# Antibody mutations against a helix-hairpin-helix protein from Alteromonas lipolytica

The binder, an antibody Fv, covers a mostly helical surface of the helix-hairpin-helix DNA-binding motif class 1 domain-containing protein from Alteromonas lipolytica. Small alanine side chains lie there among glutamines and charged residues. All structures and outcomes here are computed, and no experiment supports them.

Target sequence: MTLAMLGGFSQASADSLTMTDEVKQVASTEALLNINTASLEQLMALPGIGKSKAAAIIQYREAQGPFTSIDDLINVKGIGHKMLAKLTGAIEAR

Starting design: VH: QVQLQESGPGLVAPSQSLSITCTVSGFSEKVYIDNWVRQPPGKGLEWLGMIRGNGGTTYNSALKSRLSISKDNSKSQVFLKMNSLHTDDTARYYCARQPSPDTDYWGQGTTVTVSS VL: DIVLTQSPASLSASVGETVTITCRASGNVGSRLAWYQQKQGKSPQLLVYYTDLLGDGVPSRFSGSGSGTQYSLKINSLQPDDFGSYYCQHFLGVYTFGGGTKLEIK

In silico complex, binder last:
Amino acid sequence: MTLAMLGGFSQASADSLTMTDEVKQVASTEALLNINTASLEQLMALPGIGKSKAAAIIQYREAQGPFTSIDDLINVKGIGHKMLAKLTGAIEAR
Amino acid sequence: QVQLQESGPGLVAPSQSLSITCTVSGFSEKVYIDNWVRQPPGKGLEWLGMIRGNGGTTYNSALKSRLSISKDNSKSQVFLKMNSLHTDDTARYYCARQPSPDTDYWGQGTTVTVSS
Amino acid sequence: DIVLTQSPASLSASVGETVTITCRASGNVGSRLAWYQQKQGKSPQLLVYYTDLLGDGVPSRFSGSGSGTQYSLKINSLQPDDFGSYYCQHFLGVYTFGGGTKLEIK
């Protein structure tokens, strides 16, 4: 989980991760994956999302800025309406 | 048939500013990243910076005090400006557009010579 | 900033040989490493992105590998058109190219 940020949000754990990144995602009955911060590997855990599509999701958010809705995934190469429907219960855009 | 073409001044005196325009044609996608890269004669590639589709910029850390990247979407143009030129800034300057991680388009590059 | 060190700086090989070029990063780049080819007198072209994914239209005789700080580009069965320079690049934060490897015909 690495964010490319300039300005006031330096990330200290570039990463020999001991931790963390943990995952504070299980505070609810269902933890959704945030597509605006998810790592390549976290995105690859989604149904139908291989390395190529995961890379395309990351490229989109870096080129265009954060997704404002999970529906914006339709604009990512290789993600159509059927794929988005499969993902809807597993992701969020926060 | 996406084409990128750099247009620059050719010869520039030291201490002056460099302005290069990258004109893009045949491209219709709205999501992409544009990069500027230079190559001194006989040497390797040096990344200068990028401008994203949303207008955000990131620059080479060693050069960022002298660099400015901007664009004019209505003209399909991307601009590089570099101030306070030195003879070491003599290079071929490229623009490149990346609409997706697996695809990039490069211009032919334009040579800029910084000399008295 | 993360510095990329390529080796060898130059390499001579014959058509049909298999070669490997390496790229070492001064810090973990999280698999955000690409390889570019530049033929003499031409613009660079993407070969590999995210360590081991081939760029669009790139032949399968090119392959990338690595993790953490160590990365490699392998070119199987060299063709005449493969001679030129090869650059690794990371794209973690600011981007940086390696110093290049010149691949020459023997």

Numbering runs sequentially along each chain rather than following an antibody scheme. At the start, the heavy chain covers target Ala55 to Gln64 and reaches Lys77, while the light chain meets target Leu40, Lys51, Ala55 and Glu62. Each design is compared with the baseline, the best design up to that point.

## The rim and the second heavy-chain loop

Light-chain L92K is predicted to bind worse. Leu92 only grazes target Thr2, whereas the lysine finds no lasting partner and the antibody sits differently. Light-chain Tyr50 gains packing against target Lys51, but the baseline stands.

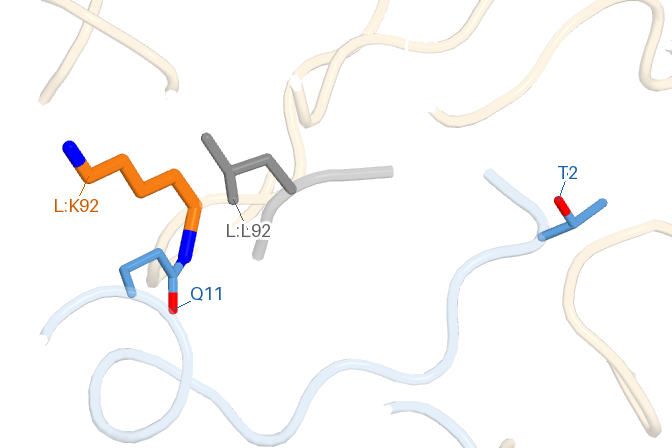
Light-chain L92K near target Thr2 and Gln11, with the old side chain gray, the new one orange and target residues blue. Each close-up shows one of several predicted models, with close polar atoms joined by dashes; the description keeps to bonds found in a majority of the models.

Heavy-chain T58F is a poorer predicted binder. Neither threonine nor phenylalanine holds a contact with the target. The binding position changes, though the contacts do not show why.

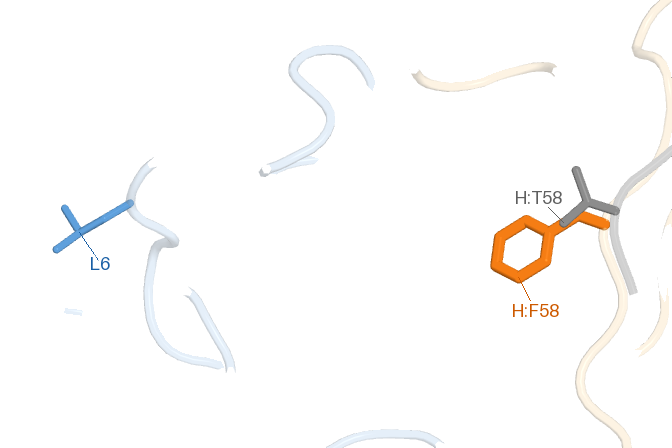
Heavy-chain T58F near target Leu6.

With heavy-chain G53T, the antibody is predicted to bind better, and this becomes the baseline. Threonine keeps the glycine's backbone hydrogen bond to the backbone of target Ala63. New packing appears elsewhere: heavy-chain Val31 against target Ala63, heavy-chain Gln98 against target Gln59, and light-chain Leu53 against target Ser52. Threonine restricts a backbone more than glycine does, so it may steady the loop.

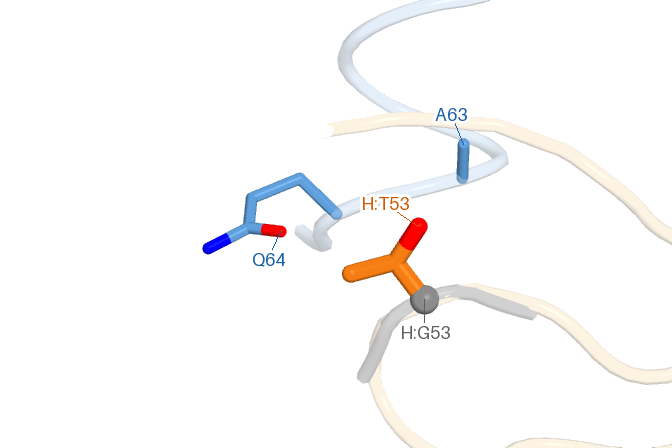
Heavy-chain G53T with target Ala63 and Gln64.

## The helix from target Gln59 to Gln64

Heavy-chain I33V/Q98G/S100R is predicted to bind far worse. In the baseline, Ile33 rests against target Gln59 and Ala63, Gln98 packs against Gln59 and hydrogen-bonds to it through the backbone, and Ser100 skims Gln59 and Lys77. The variant cannot be placed reliably on the target. Smaller side chains may leave a gap, and arginine may repel Lys77, but these effects cannot be separated.

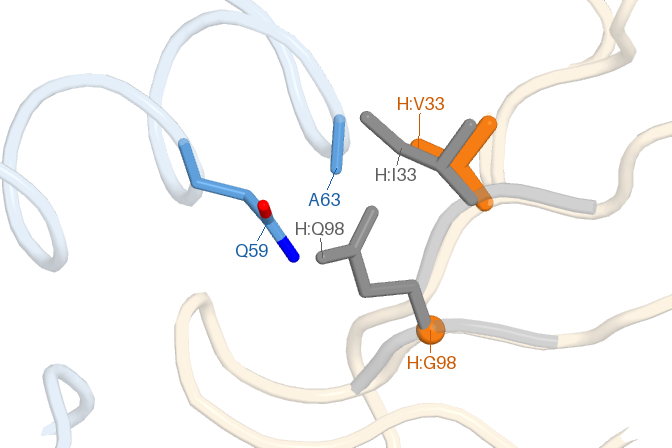
Heavy-chain I33V/Q98G, laid onto the baseline pose, with target Gln59 and Ala63.

Heavy-chain V31W/Y32F/I33L is also a much poorer predicted binder. Trp31 retains valine's contacts with target Tyr60 and Gln64 and adds packing and a hydrogen bond with Asn75, but loses Ala63. Phe32 forms a backbone hydrogen bond to target Gln64, where tyrosine merely brushed Ala63. Leu33 keeps target Ala63 but loses Gln59, and heavy-chain Asn54 loses its backbone bond to Ala63. The new contacts apparently do not compensate for a disturbed fit around this alanine.

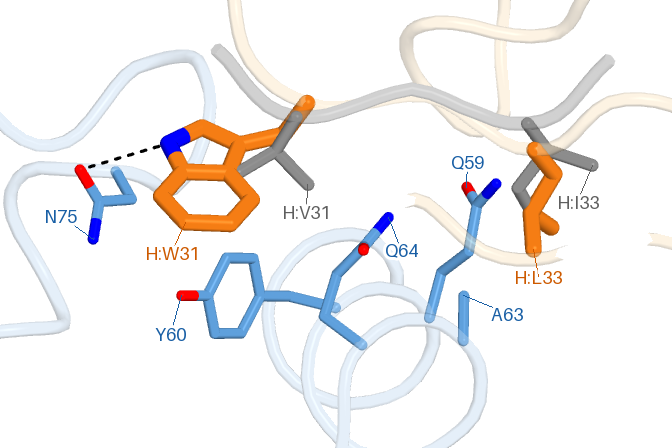
Heavy-chain V31W/I33L with target Gln59, Tyr60, Ala63, Gln64 and Asn75.

## The periphery and heavy-chain position 98

Light-chain G30D gives a better predicted binder and is carried forward. Neither glycine nor aspartate makes a persistent target contact, so the contacts leave the gain unexplained.

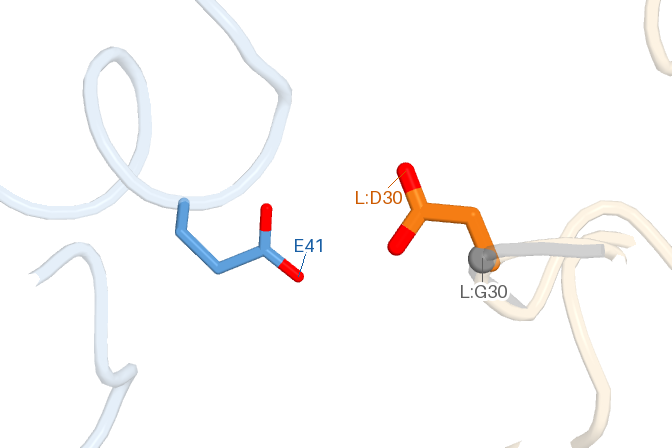
Light-chain G30D near target Glu41.

Heavy-chain Q98E is predicted to bind worse. Glutamate preserves the backbone hydrogen bond to target Gln59 but loses glutamine's packing against it. The lost packing or the added charge may be costly in these surroundings.

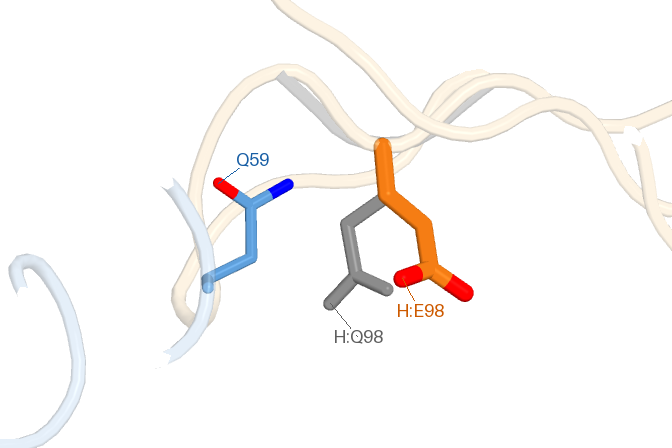
Heavy-chain Q98E with target Gln59.

Light-chain L92K, tried again on the present baseline, leaves predicted binding about the same and is not kept. This time neither leucine nor lysine engages the target, which suggests that its earlier cost depended on the background.

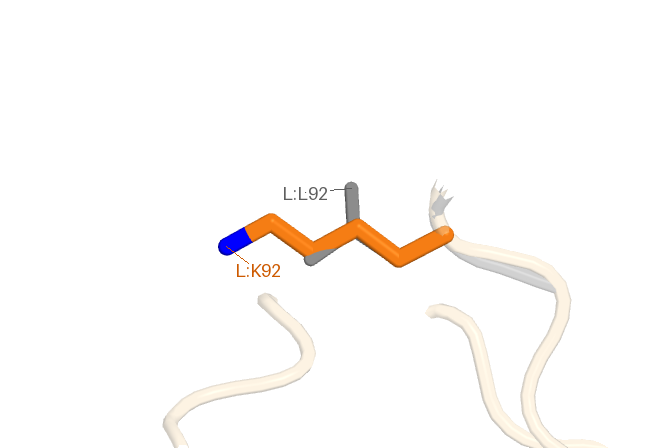
Light-chain L92K, with no target residue close enough to draw.

Heavy-chain G56D is predicted to bind about as well as the baseline, which stays. Both glycine and aspartate remain out of contact, so the new charge has no evident partner.

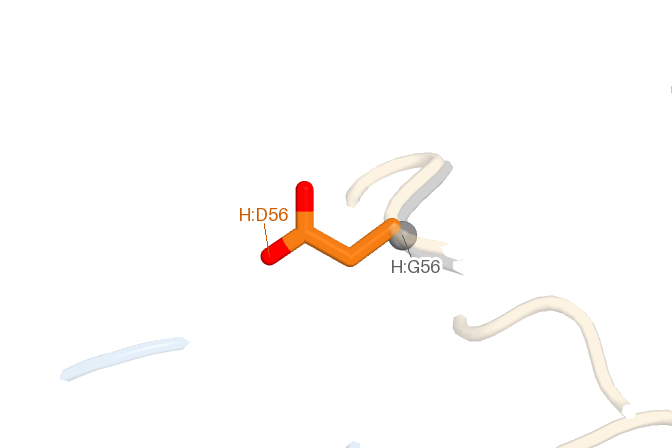
Heavy-chain G56D, with no target residue within drawing range.

Light-chain Y49V makes little difference to predicted binding and is set aside. This framework tyrosine lightly touches target Ser52 and Ala55, while valine reaches neither. Heavy-chain Val31 also loses its contact with target Ala63. The ring seems to contribute little.

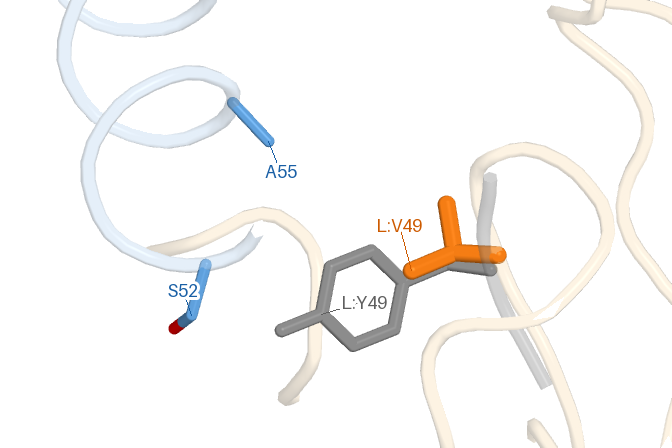
Light-chain Y49V with target Ser52 and Ala55.

## The central helix and the flanking lysines

Heavy-chain T53L/S100E with light-chain L53W is predicted to bind far worse. Heavy-chain Leu53 keeps the backbone bond to target Ala63 and adds packing against Gln64. Heavy-chain Glu100 turns serine's faint contact with target Lys77 into a salt bridge, and light-chain Trp53 covers target Lys51 and Ser52 as leucine did.

Elsewhere in the heavy chain, Ile33 and Arg52 gain contact with target Glu62, and Asn54 bonds to the backbone of target Gln64. However, Val31 loses target Ala63 and Gln64, and Ile33 loses target Gln59. The loosened packing may outweigh the new salt bridge, though no single mutation can be blamed.

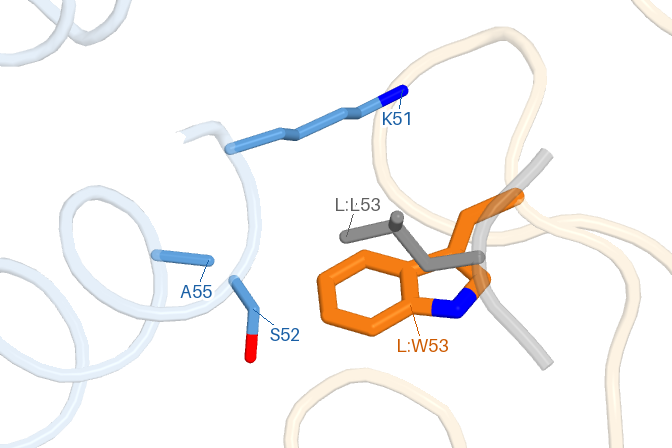
Light-chain L53W with target Lys51, Ser52 and Ala55.

Heavy-chain T53R/D102F with light-chain L53F yields a far poorer predicted binder. No dependable arrangement of the complex emerges. In the baseline, heavy-chain Thr53 bonds to the backbone of target Ala63, heavy-chain Asp102 pairs with target Lys77, and light-chain Leu53 lies against target Lys51 and Ser52. Phenylalanine cannot form that salt bridge, and the added bulk may also matter.

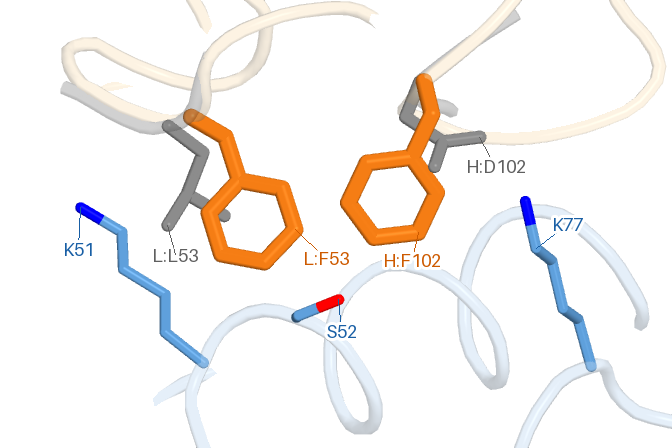
Light-chain L53F and heavy-chain D102F, laid onto the baseline pose, with target Lys51, Ser52 and Lys77.

Heavy-chain R52F/D102H with light-chain D30Y is likewise predicted to bind much worse. Its placement is too uncertain to assign contacts. The mutations replace the arginine lying against target Ala63, the aspartate paired with target Lys77, and the light-chain aspartate that helped earlier without a direct contact. Any of them could contribute.

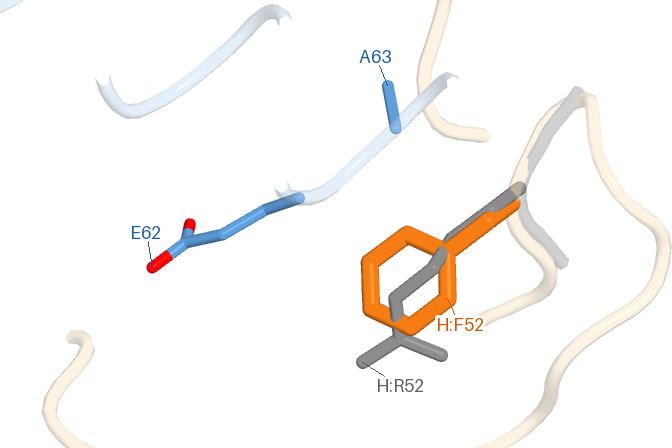
Heavy-chain R52F with target Glu62 and Ala63.

## The loops around target Gln59, Glu62 and Lys51

Light-chain D30E leaves predicted binding essentially unchanged, and aspartate stays. Neither acid holds a target contact. Heavy-chain Ile33 and Arg52 gain packing against target Glu62, and Arg52 forms a salt bridge with it, without a net benefit.

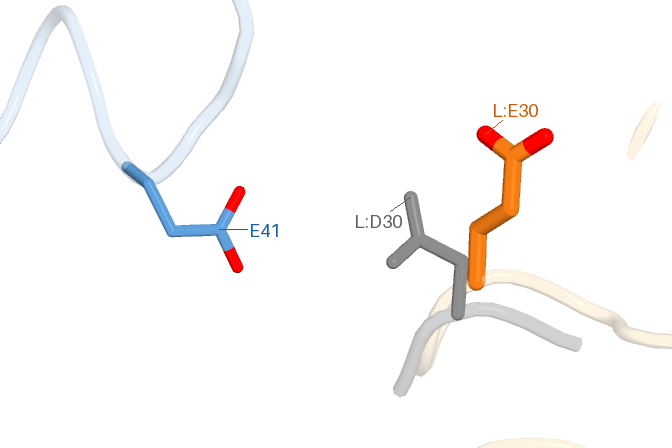
Light-chain D30E near target Glu41.

Heavy-chain Q98E/D104Q with light-chain T51I is predicted to bind better and becomes the baseline. Heavy-chain Glu98 again keeps the backbone bond to target Gln59 without the packing. Heavy-chain position 104 stays out of contact, light-chain position 51 only grazes target Lys51 before and after, and light-chain Leu53 loses target Ser52.

These contacts do not explain the gain. Because Q98E alone was unfavorable, one or both companion mutations probably matter. Removing the charge at heavy-chain 104 might offset the one added at 98, but no design isolates this.

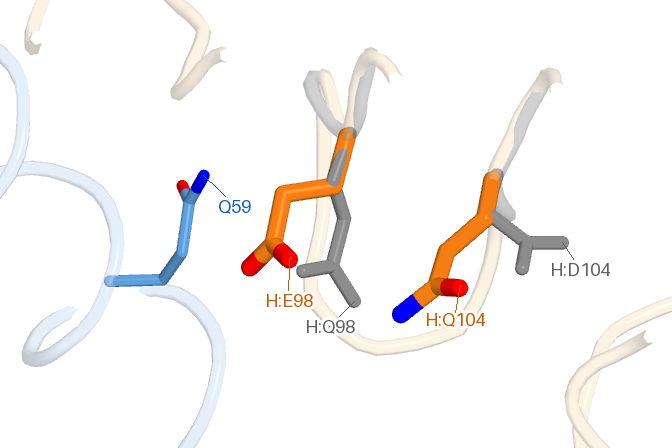
Heavy-chain Q98E/D104Q with target Gln59.

Heavy-chain R52N/S100T/D102H is a poorer predicted binder. Asn52 retains arginine's hydrogen bond to the backbone of target Glu62 and its packing against Ala63. Thr100 still skims target Gln59 but no longer Lys77, and His102 gives up the salt bridge to Lys77.

The antibody settles differently. Heavy-chain Ile33 gains target Glu62, and heavy-chain Thr53 and Asn54 gain hydrogen bonds to the backbones of target Ala63 and Gln64, respectively. Asn54 loses its backbone bond to Ala63 and its packing against Gln64. The missing salt bridge is a plausible cause of the decline, though not an isolated one.

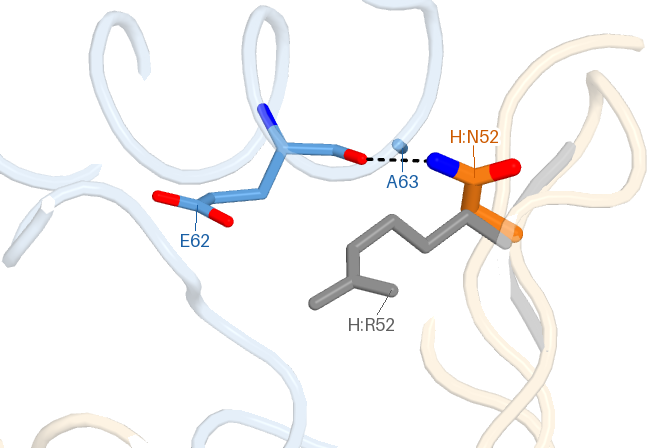
Heavy-chain R52N with target Glu62 and Ala63, the baseline binder laid onto the new pose.

Light-chain Y50K is predicted to bind far worse. Tyr50 lies against target Leu40 and Ala55 and makes a backbone hydrogen bond to Lys51, whereas the lysine variant has no trustworthy bound position. A flexible, charged side chain probably covers this nonpolar patch poorly, and it may also repel target Lys51.

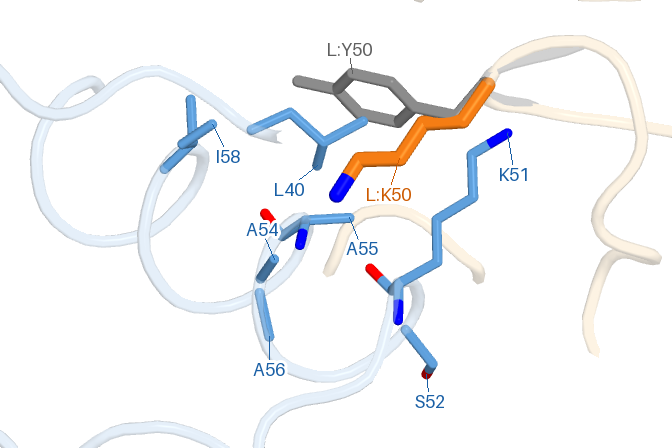
Light-chain Y50K, laid onto the baseline pose, with target Leu40, Lys51, Ala55 and neighboring residues.

## The resulting interface

The best design carries heavy-chain G53T/Q98E/D104Q and light-chain G30D/T51I. It is predicted to bind far better than the start, and its interface is modelled with confidence.

Final design: VH: QVQLQESGPGLVAPSQSLSITCTVSGFSEKVYIDNWVRQPPGKGLEWLGMIRTNGGTTYNSALKSRLSISKDNSKSQVFLKMNSLHTDDTARYYCAREPSPDTQYWGQGTTVTVSS VL: DIVLTQSPASLSASVGETVTITCRASGNVDSRLAWYQQKQGKSPQLLVYYIDLLGDGVPSRFSGSGSGTQYSLKINSLQPDDFGSYYCQHFLGVYTFGGGTKLEIK

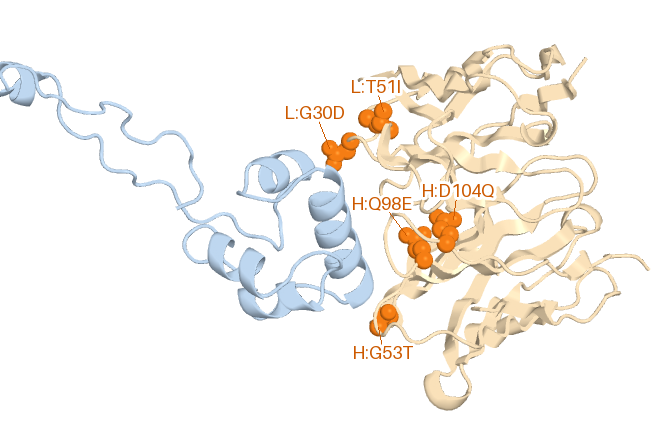
The final complex, with the target pale blue, the binder pale orange and side chains that differ from the start as orange spheres.

Around target Gln59 to Gln64, the predictions favor compact nonpolar packing and backbone hydrogen bonds. Heavy-chain Val31, Ile33 and Arg52 surround target Ala63, while Thr53 and Asn54 bond to its backbone. Threonine is preferred to glycine at heavy-chain 53. Heavy-chain Pro101 covers target Ala55, Ala56 and Gln59, and heavy-chain Glu98 bonds to Gln59, though glutamate is favored only with its companion mutations.

Over target Leu40 and Ala55, the predictions favor the aromatic light-chain Tyr50. Acids face the flanking lysines: light-chain Asp52 pairs with target Lys51, which light-chain Leu53 also touches, and heavy-chain Asp102 pairs with target Lys77. Aspartate or glutamate suits light-chain 30 for reasons that remain unclear, since Asp30 ends up near the like charge of target Glu41.

The predictions argue against lysine at light-chain 50. They also disfavor, on evidence from combined mutations only, removing the acid at heavy-chain 102, adding bulk around target Ala63, or trimming the side chains beside target Gln59.